The target is FliT, a flagellar protein from an unclassified Pseudoalteromonas. Its site is a long, mostly helical surface where hydrophobic side chains lie among charged ones, and the starting design, a 94-residue minibinder, lays its first helix along it. None of these binders has been made or tested, so every structure and outcome is a prediction.

Target sequence: MSGKVLKQLFARLELIRKDIQNGELDSASSLESSLAEDLKEYISEKRTRSQAEVDELRIIAEEYGKIISEVAELQHSTRKELLERKQNNKKVLIYKQFR

Starting binder: MEEEITKEELQARALRLLFIIFDILARRFAILMELYRLVKSGDGEGEEEVEEEIEELKKDLDEAKETLESVDDDEKEEDREIFEEALREFERRR

Here is the predicted structure of the unmutated complex.
């Protein structure tokens, strides 16, 4: 029955989000790769589907896409901290030159 | 207290996250293409929404490329092969 598969896909998606939030990037990447493969195979199955199932598939695909935003926010903040450390090193070096 | 993260560790983490973004983008594109086929084969309900998601994905791809291009030149030099392979895979899946 397709309803159980869809519920399991949503639950797996939430596990990926928790891994990202906790900084467990190896686990998140492994779970994401597996989920994406299973979701693609599920959508590719040639069979009759109700509009309700198609709607749920669109919702899962949209929620999967939001993971990109969460990872991008983490990437952005990490890069911002790196750039701030580089700028602070420049300021300290210039100050020392004029002491 | 937490151990202080070095600049090298921050750089490695940022690079790791960027590769994760590219992988997710490529896989999402494949998923959206299959979803688009499914929506078009039916009564077409939801087609415009899937098209909008594809266009949003293209914007995310452009942003990821800009982020990659802003990575420190020293980092690119150390991991050039990895960056170039990710870019080739990304462009192939667009």
């Amino acid at each position: 029955m397709s309803g159980k598969v869809l519920k399991q896909l949503f639950a797996r998606l939430e596990l990926i989000r928790k891994d990202i939030q906790n900084g467990e990037l190896d686990s998140a990447s492994s779970l994401e790769s597996s989920l994406a493969e299973d979701l693609k195979e599920y959508i590719s199955e040639k069979r009759t589907r109700s509009q309700a199932e198609v709607d749920e598939l669109r919702i899962i695909a949209e929620e999967y896409g939001k993971i990109i935003s969460e990872v991008a926010e983490l990437q952005h903040s990490t890069r911002k901290e790196l750039l701030e450390r580089k700028q602070n090193n420049k300021k300290v070096l210039i100050y020392k030159q004029f002491r | 207290m937490e151990e202080e993260i070095t600049k090298e560790e921050l750089q490695a983490r940022a690079l790791r996250l960027l590769f994760i973004i590219f992988d997710i983008l490529a896989r999402r594109f494949a998923i959206l293409m299959e979803l688009y086929r499914l929506v078009k084969s039916g009564d077409g309900e939801g087609e415009e929404e899937v098209e909008e998601e594809i266009e949003e994905l293209k914007k995310d791809l452009d942003e990821a490329k800009e982020t990659l291009e802003s990575v420190d030149d020293d980092e690119k030099e150390e991991d050039r092969e990895i960056f170039e392979e990710a870019l080739r895979e990304f462009e192939r899946r667009r």

The first mutant, E45Y, changes a binder loop residue that only grazes target Q51 and R58. Bearing this substitution, the binder is predicted to bind with about the same strength. The tyrosine rests against target Q51, probably too peripheral a contact to matter, and is not kept.

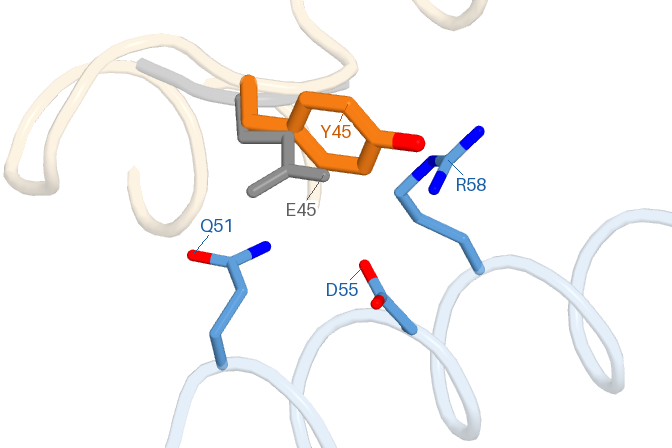
E45Y near target Q51, D55 and R58, with the old side chain in gray, the new one in orange and target residues in blue. Each close-up shows one of several predicted models, with close polar atoms joined by dashes; a bond that most other predictions lack is treated as absent in the text.

A30L enlarges a first-helix alanine that touches target K40. Predicted binding surpasses that of the starting design. Leucine reaches target L39 and I43 as well, likely filling hydrophobic space that a methyl group leaves open. This becomes the best design so far.

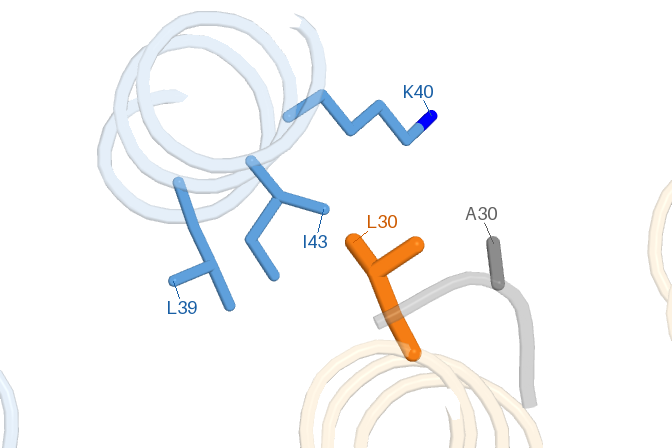
A30L with target L39, K40 and I43.

Next come D23E, R27S and E53L. Binder D23 sits near the like charge of target E32. Binder R27 forms a salt bridge with E32 and touches target A36 and Y64, but lies close to the positive K40. Binder E53, on the second helix, has no steady contact. Introducing all three is expected to raise binding. E23 hydrogen-bonds to target S29, S27 hydrogen-bonds to E32 while still touching Y64, and L53 stays off the interface. Relieving repulsion from K40 may help, though no single substitution can take the credit. All three join A30L in the best design so far.

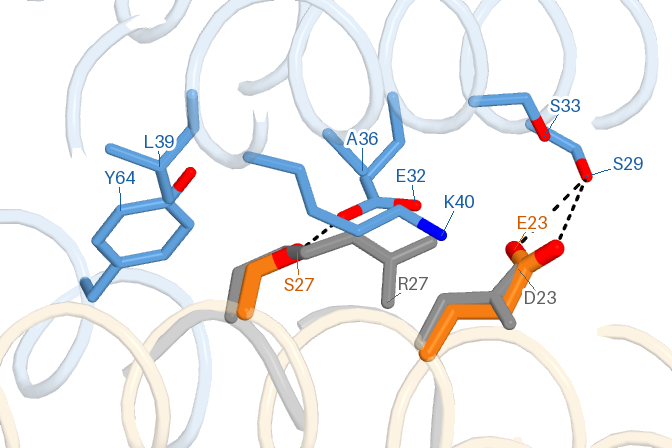
R27S and D23E among target S29, E32, K40 and Y64.

E23S, R28V and E34A alter three first-helix residues. Binder E23 bonds to target S29, R28 bonds to the backbone of target A61 and lies against Y64 and G65, and E34 touches target I43 and pairs with R49. For predicted binding, the combination is very harmful. The binder docks differently, perhaps because all three polar links are gone.

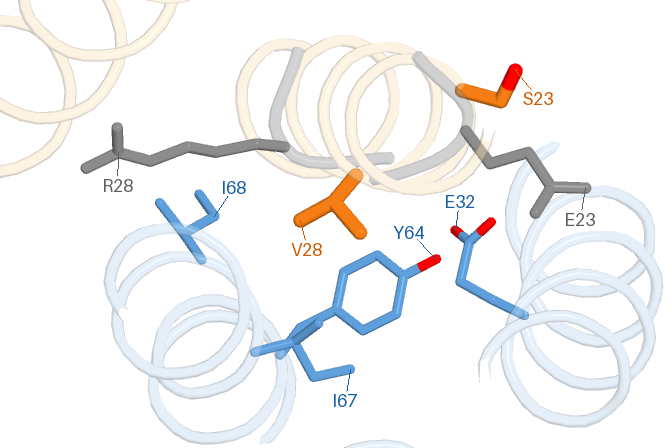
R28V and E23S, with the old binder laid onto the new pose, near target E32, Y64, I67 and I68.

Another mutant combines I24W, V71E and E89Q. Binder I24 nestles against target Y64 and I68, the binder's loop residue V71 brushes target R79, and its third-helix E89 pairs with target K40. If tested, this mutant should come out far behind the best design so far. No reliable complex emerges. Tryptophan may be too bulky here, though the lost salt bridge could also contribute.

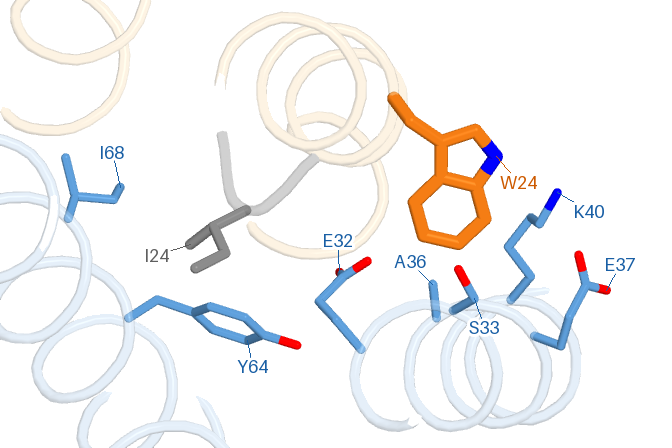
I24W laid onto the earlier design's pose, near target E32, A36, Y64 and I68.

S27I, R37Y and R92Y replace the serine that bonds to target E32 and two arginines near positive target residues. Binder R37 lies by K46 and R49 and bonds to the backbone of R47, while binder R92 lies by K40. The mutant shows poorer predicted binding. I27 meets target A36, L39 and Y64, and neither tyrosine finds a steady partner. The added hydrophobic contact may not repay the lost hydrogen bonds.

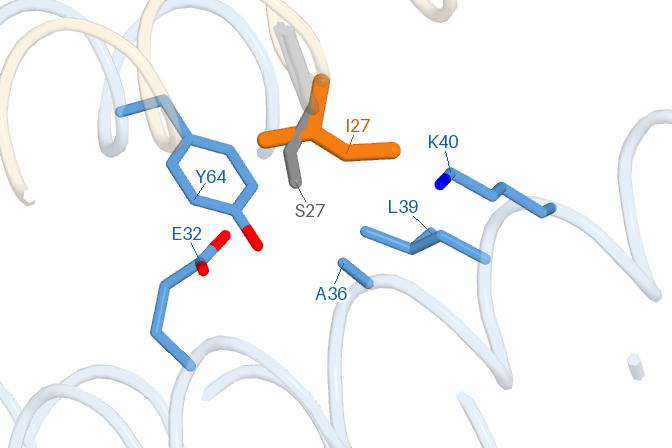
S27I with target E32, A36, L39, K40 and Y64.

F19I, E34K and R93G change a residue skimming target S29, the partner of target R49, and an arginine against target K40. With these substitutions, the binder is predicted to bind far less strongly. It adopts a different pose in which K34 has no steady contact. Putting a positive charge opposite R49 is a plausible cause.

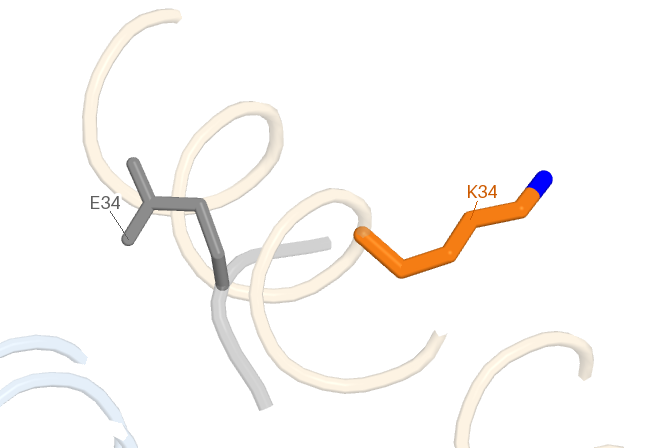
E34K, with the old binder laid onto the new pose and no target residue close enough to draw.

S70E changes a second-helix serine with a backbone hydrogen bond to target R79. Computed binding resembles that of the best design so far. Glutamate forms a salt bridge with R79, apparently an even trade, and is not carried forward.

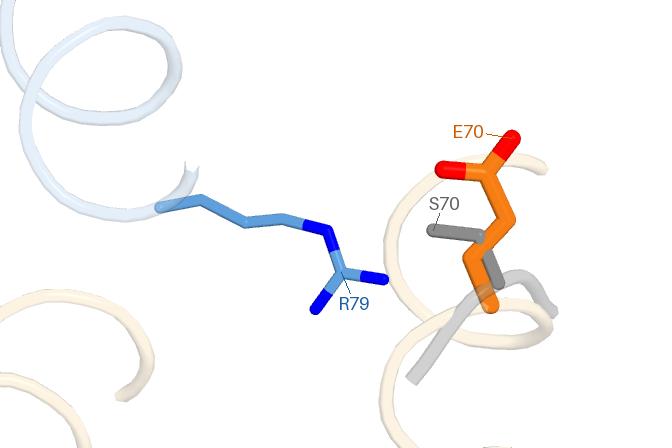
S70E beside target R79.

A14K, S27T and R28N affect the binder's contacts with target T78, with E32 and Y64, and with A61, Y64 and G65, respectively. Introducing them is expected to lower binding sharply. In an altered pose, K14 still touches T78, T27 has no steady partner, and N28 lies against target A36, L39 and Y64. Asparagine may be too short to do the arginine's job, but the three effects cannot be separated.

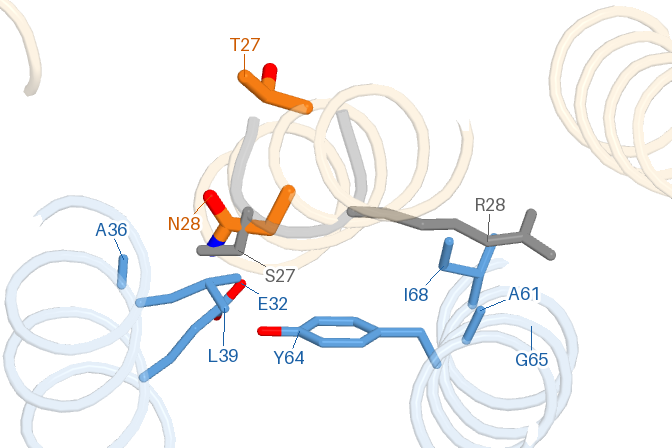
R28N and S27T near target E32, A36, L39, A61 and Y64.

I5L swaps a residue near the binder's N terminus that has no steady contact. For predicted binding, it is inconsequential. L5 makes a backbone hydrogen bond to target R85, while binder L38 loses touch with target V54 at the far end. These small changes may cancel, and isoleucine stays.

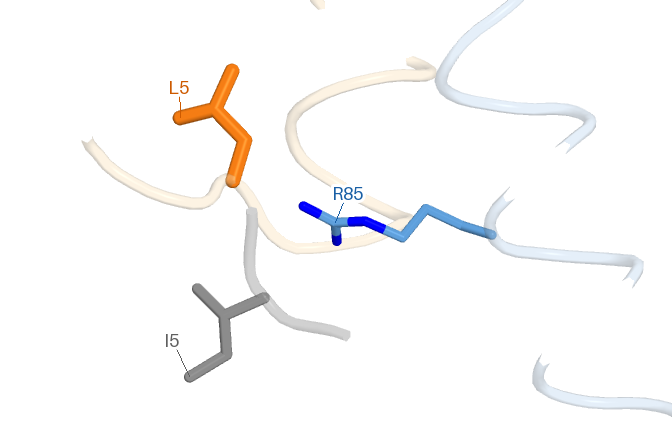
I5L, with the old binder laid onto the new pose, beside target R85.

I21V, I24M and V50I are all hydrophobic swaps. Binder I21 touches target V71, A72 and Q75, I24 touches target Y64 and I68, and V50 grazes target R58. This mutant should come out level with the best design so far. V21 gives up Q75, M24 extends to target I16, E32 and I67, and I50 has no steady contact. The patch seems to tolerate modest reshaping, but nothing is carried forward.

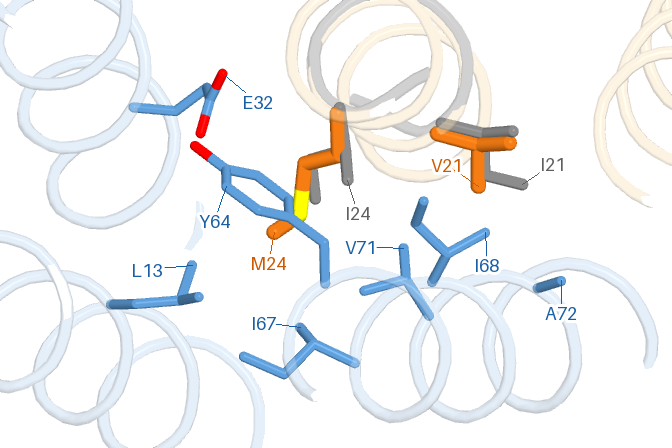
I24M and I21V with target E32, Y64, I67, I68, V71 and A72.

L18I changes a first-helix leucine that only just reaches target Q75. The mutant shows weaker computed binding. I18 sits more firmly against Q75, but binder R16 loses contact with target L25, and binder S70 loses its bond to target R79. The β-branched side chain may nudge the helix, though the contacts give no clear explanation.

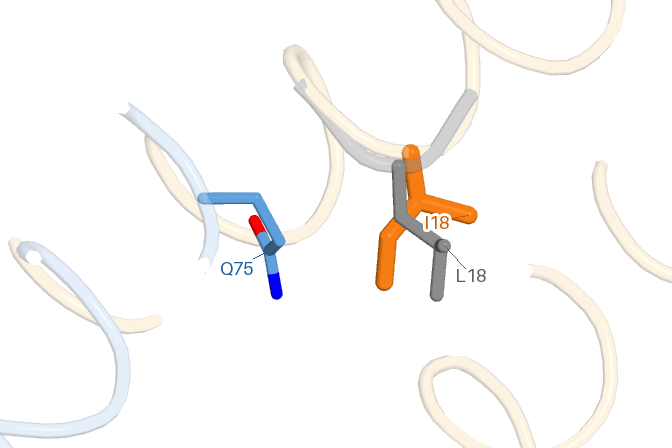
L18I beside target Q75.

R16E reverses the charge of a binder residue that leans on target L25 and forms a salt bridge with D26. Bearing it, the binder is expected to bind much less strongly. No dependable pose is found, most likely because attraction to D26 turns into repulsion.

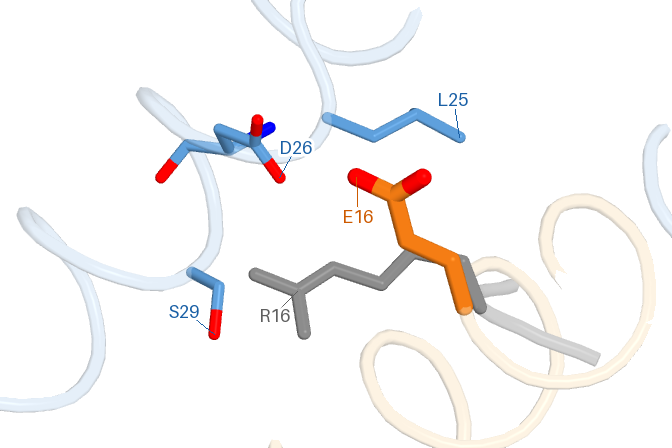
R16E laid onto the earlier design's pose, near target L25, D26 and S29.

A14L, E34Q and L35H alter residues facing target T78, I43 and R49, and L57 and R58, respectively. Predicted binding trails far behind the best design so far. The binder relocates, with H35 now bonding to target Q75. Crowding at position 14, the lost salt bridge and a more polar residue against target L57 could each contribute.

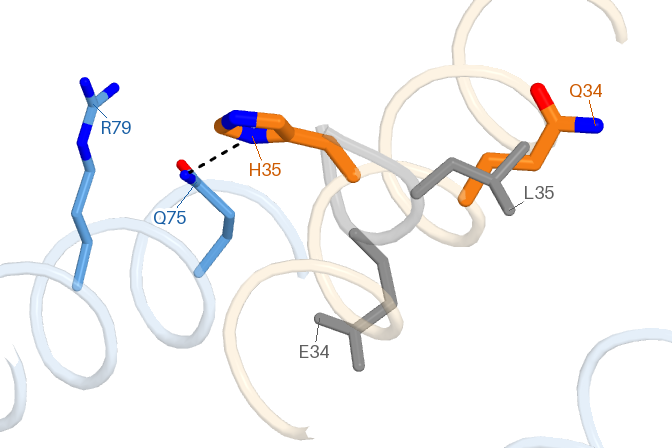
L35H and E34Q, with the old binder laid onto the new pose, near target Q75 and R79.

In the mutant with L10Q, Q11Y and R92E, the original leucine touches target E81, L82 and R85, the glutamine touches L82, and the arginine lies near K40. These substitutions are predicted to lower binding greatly. The pose shifts, Q10 bonds to target R85, Y11 spreads over L82, R85 and K86, and E92 finds no steady partner. Losing the leucine's hydrophobic contact may loosen this end of the helix.

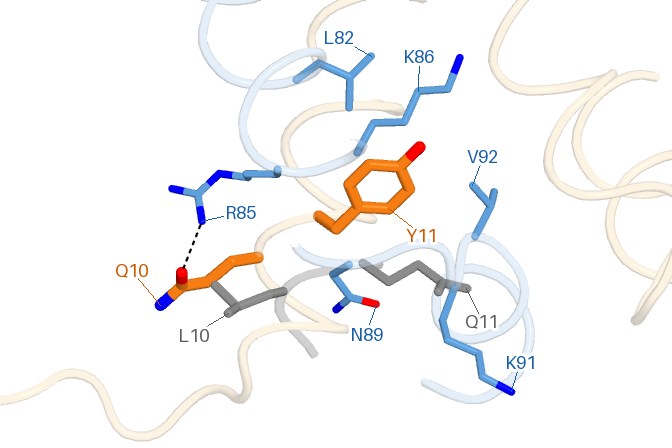
L10Q and Q11Y, with the old binder laid onto the new pose, near target L82, R85 and K86.

R16Q, E23Q and R37Y remove charges from the binder residues that bond to target D26, S29 and the R47 backbone. For modelled binding, the set makes little difference and is not kept. Q16 hydrogen-bonds to target D26, Q23 bonds to S29 and S33, and Y37 again has no steady contact. Position 16 therefore seems able to manage with a neutral hydrogen-bond donor, although gains at 23 could mask a loss.

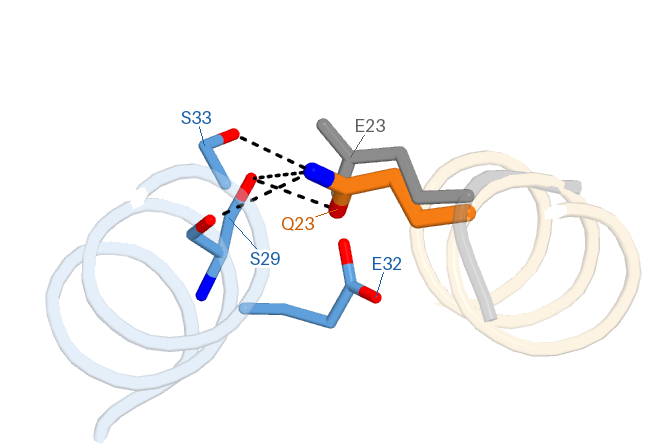
E23Q with target S29, E32 and S33.

F19V, I31M and E34A change the residue skimming target S29, an isoleucine surrounded by target L39, L57, I60, A61 and Y64, and the partner of target R49. The mutant should land far behind the best design so far. Its pose shifts, M31 loses L57 and Y64, and A34 retains only I43. A poorer hydrophobic fit and the missing salt bridge are both plausible causes.

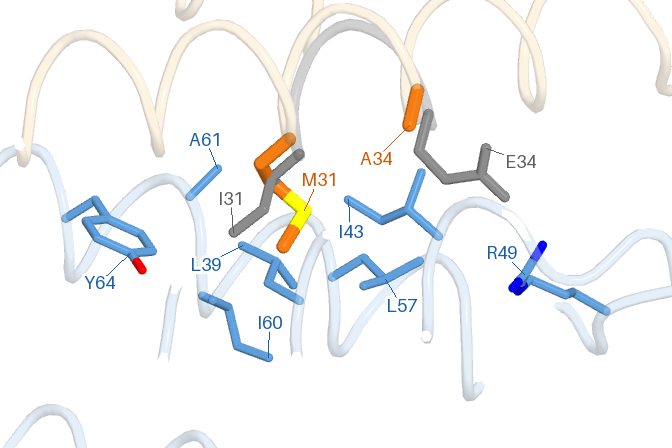
I31M and E34A among target L39, I43, R49, L57, I60 and Y64.

A14G, S70Y and E75Q replace binder residues that touch target T78, bond to R79 and pair with K86, respectively. This mutant shows much poorer predicted binding. G14 scarcely reaches T78, Y70 lies against target R79 and L83, and Q75 loses the salt bridge. Glycine may also destabilize the binder's first helix.

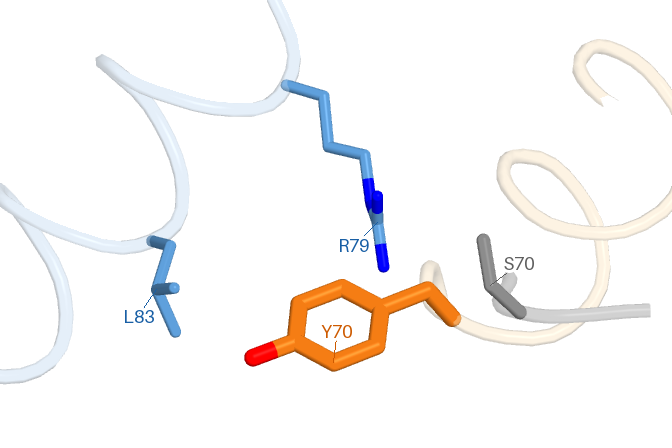
S70Y with target R79 and L83.

Q11S, L17Y and R93K change the binder's contact with target L82, a leucine enclosed by target L25, V71, L74 and Q75, and the arginine beside target K40. With them, the binder is predicted to bind far less strongly. No convincing complex forms. Tyrosine may overfill the leucine's pocket, though it is not tried alone.

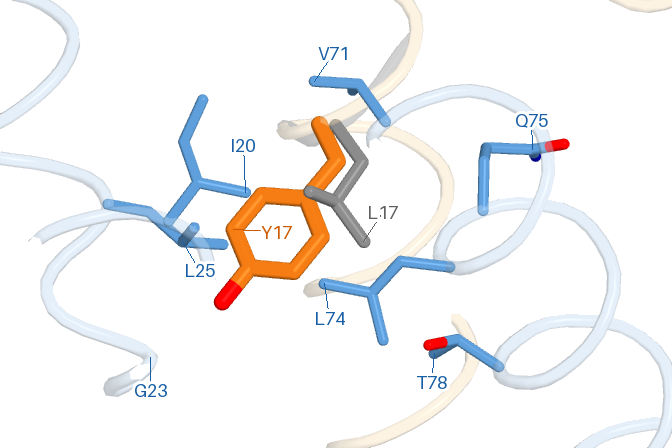
L17Y laid onto the earlier design's pose, near target L25, V71, L74 and Q75.

The overall best design carries D23E, R27S, A30L and E53L. It is predicted to bind far better than the starting design, with a confidently modelled interface.

Final binder: MEEEITKEELQARALRLLFIIFEILASRFLILMELYRLVKSGDGEGEEEVEELIEELKKDLDEAKETLESVDDDEKEEDREIFEEALREFERRR

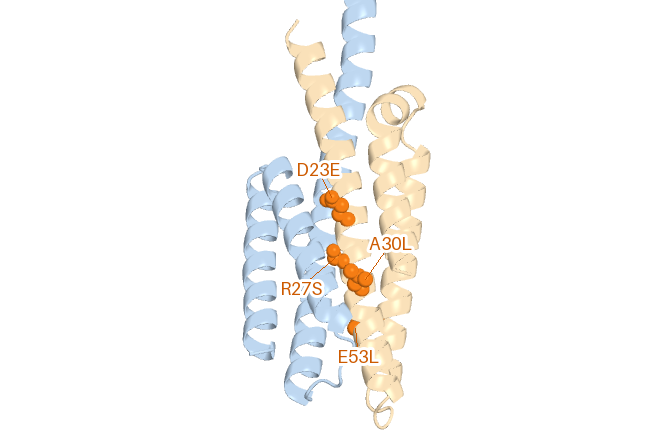
The final complex, with the target in pale blue, the binder in pale orange and side chains that differ from the start as orange spheres.

The predictions favor a long helix with a stripe of aliphatic side chains at binder positions 10, 17, 20, 21, 24, 25, 30, 31, 35 and 38, running from target L82 past V71 and Y64 to V54. Leucine at 30, against target L39 and K40, is the one gain isolated to a single substitution. Alanine suits position 14, and leucine is preferred over isoleucine at 18.

Around that stripe, they favor arginine or perhaps glutamine at binder position 16 for target D26, glutamate or glutamine at 23 for S29, serine at 27 for E32, arginine at 28 for the A61 backbone, and glutamate at 34 for R49. They argue most clearly against a negative charge at 16. More tentatively, since these changes only appear in combinations, they disfavor large aromatics at 17 and 24, polar residues at 10 and 35, and replacing A14, R28 or E34. New contacts at the margins, at binder positions 5, 45 and 70, bring no predicted gain.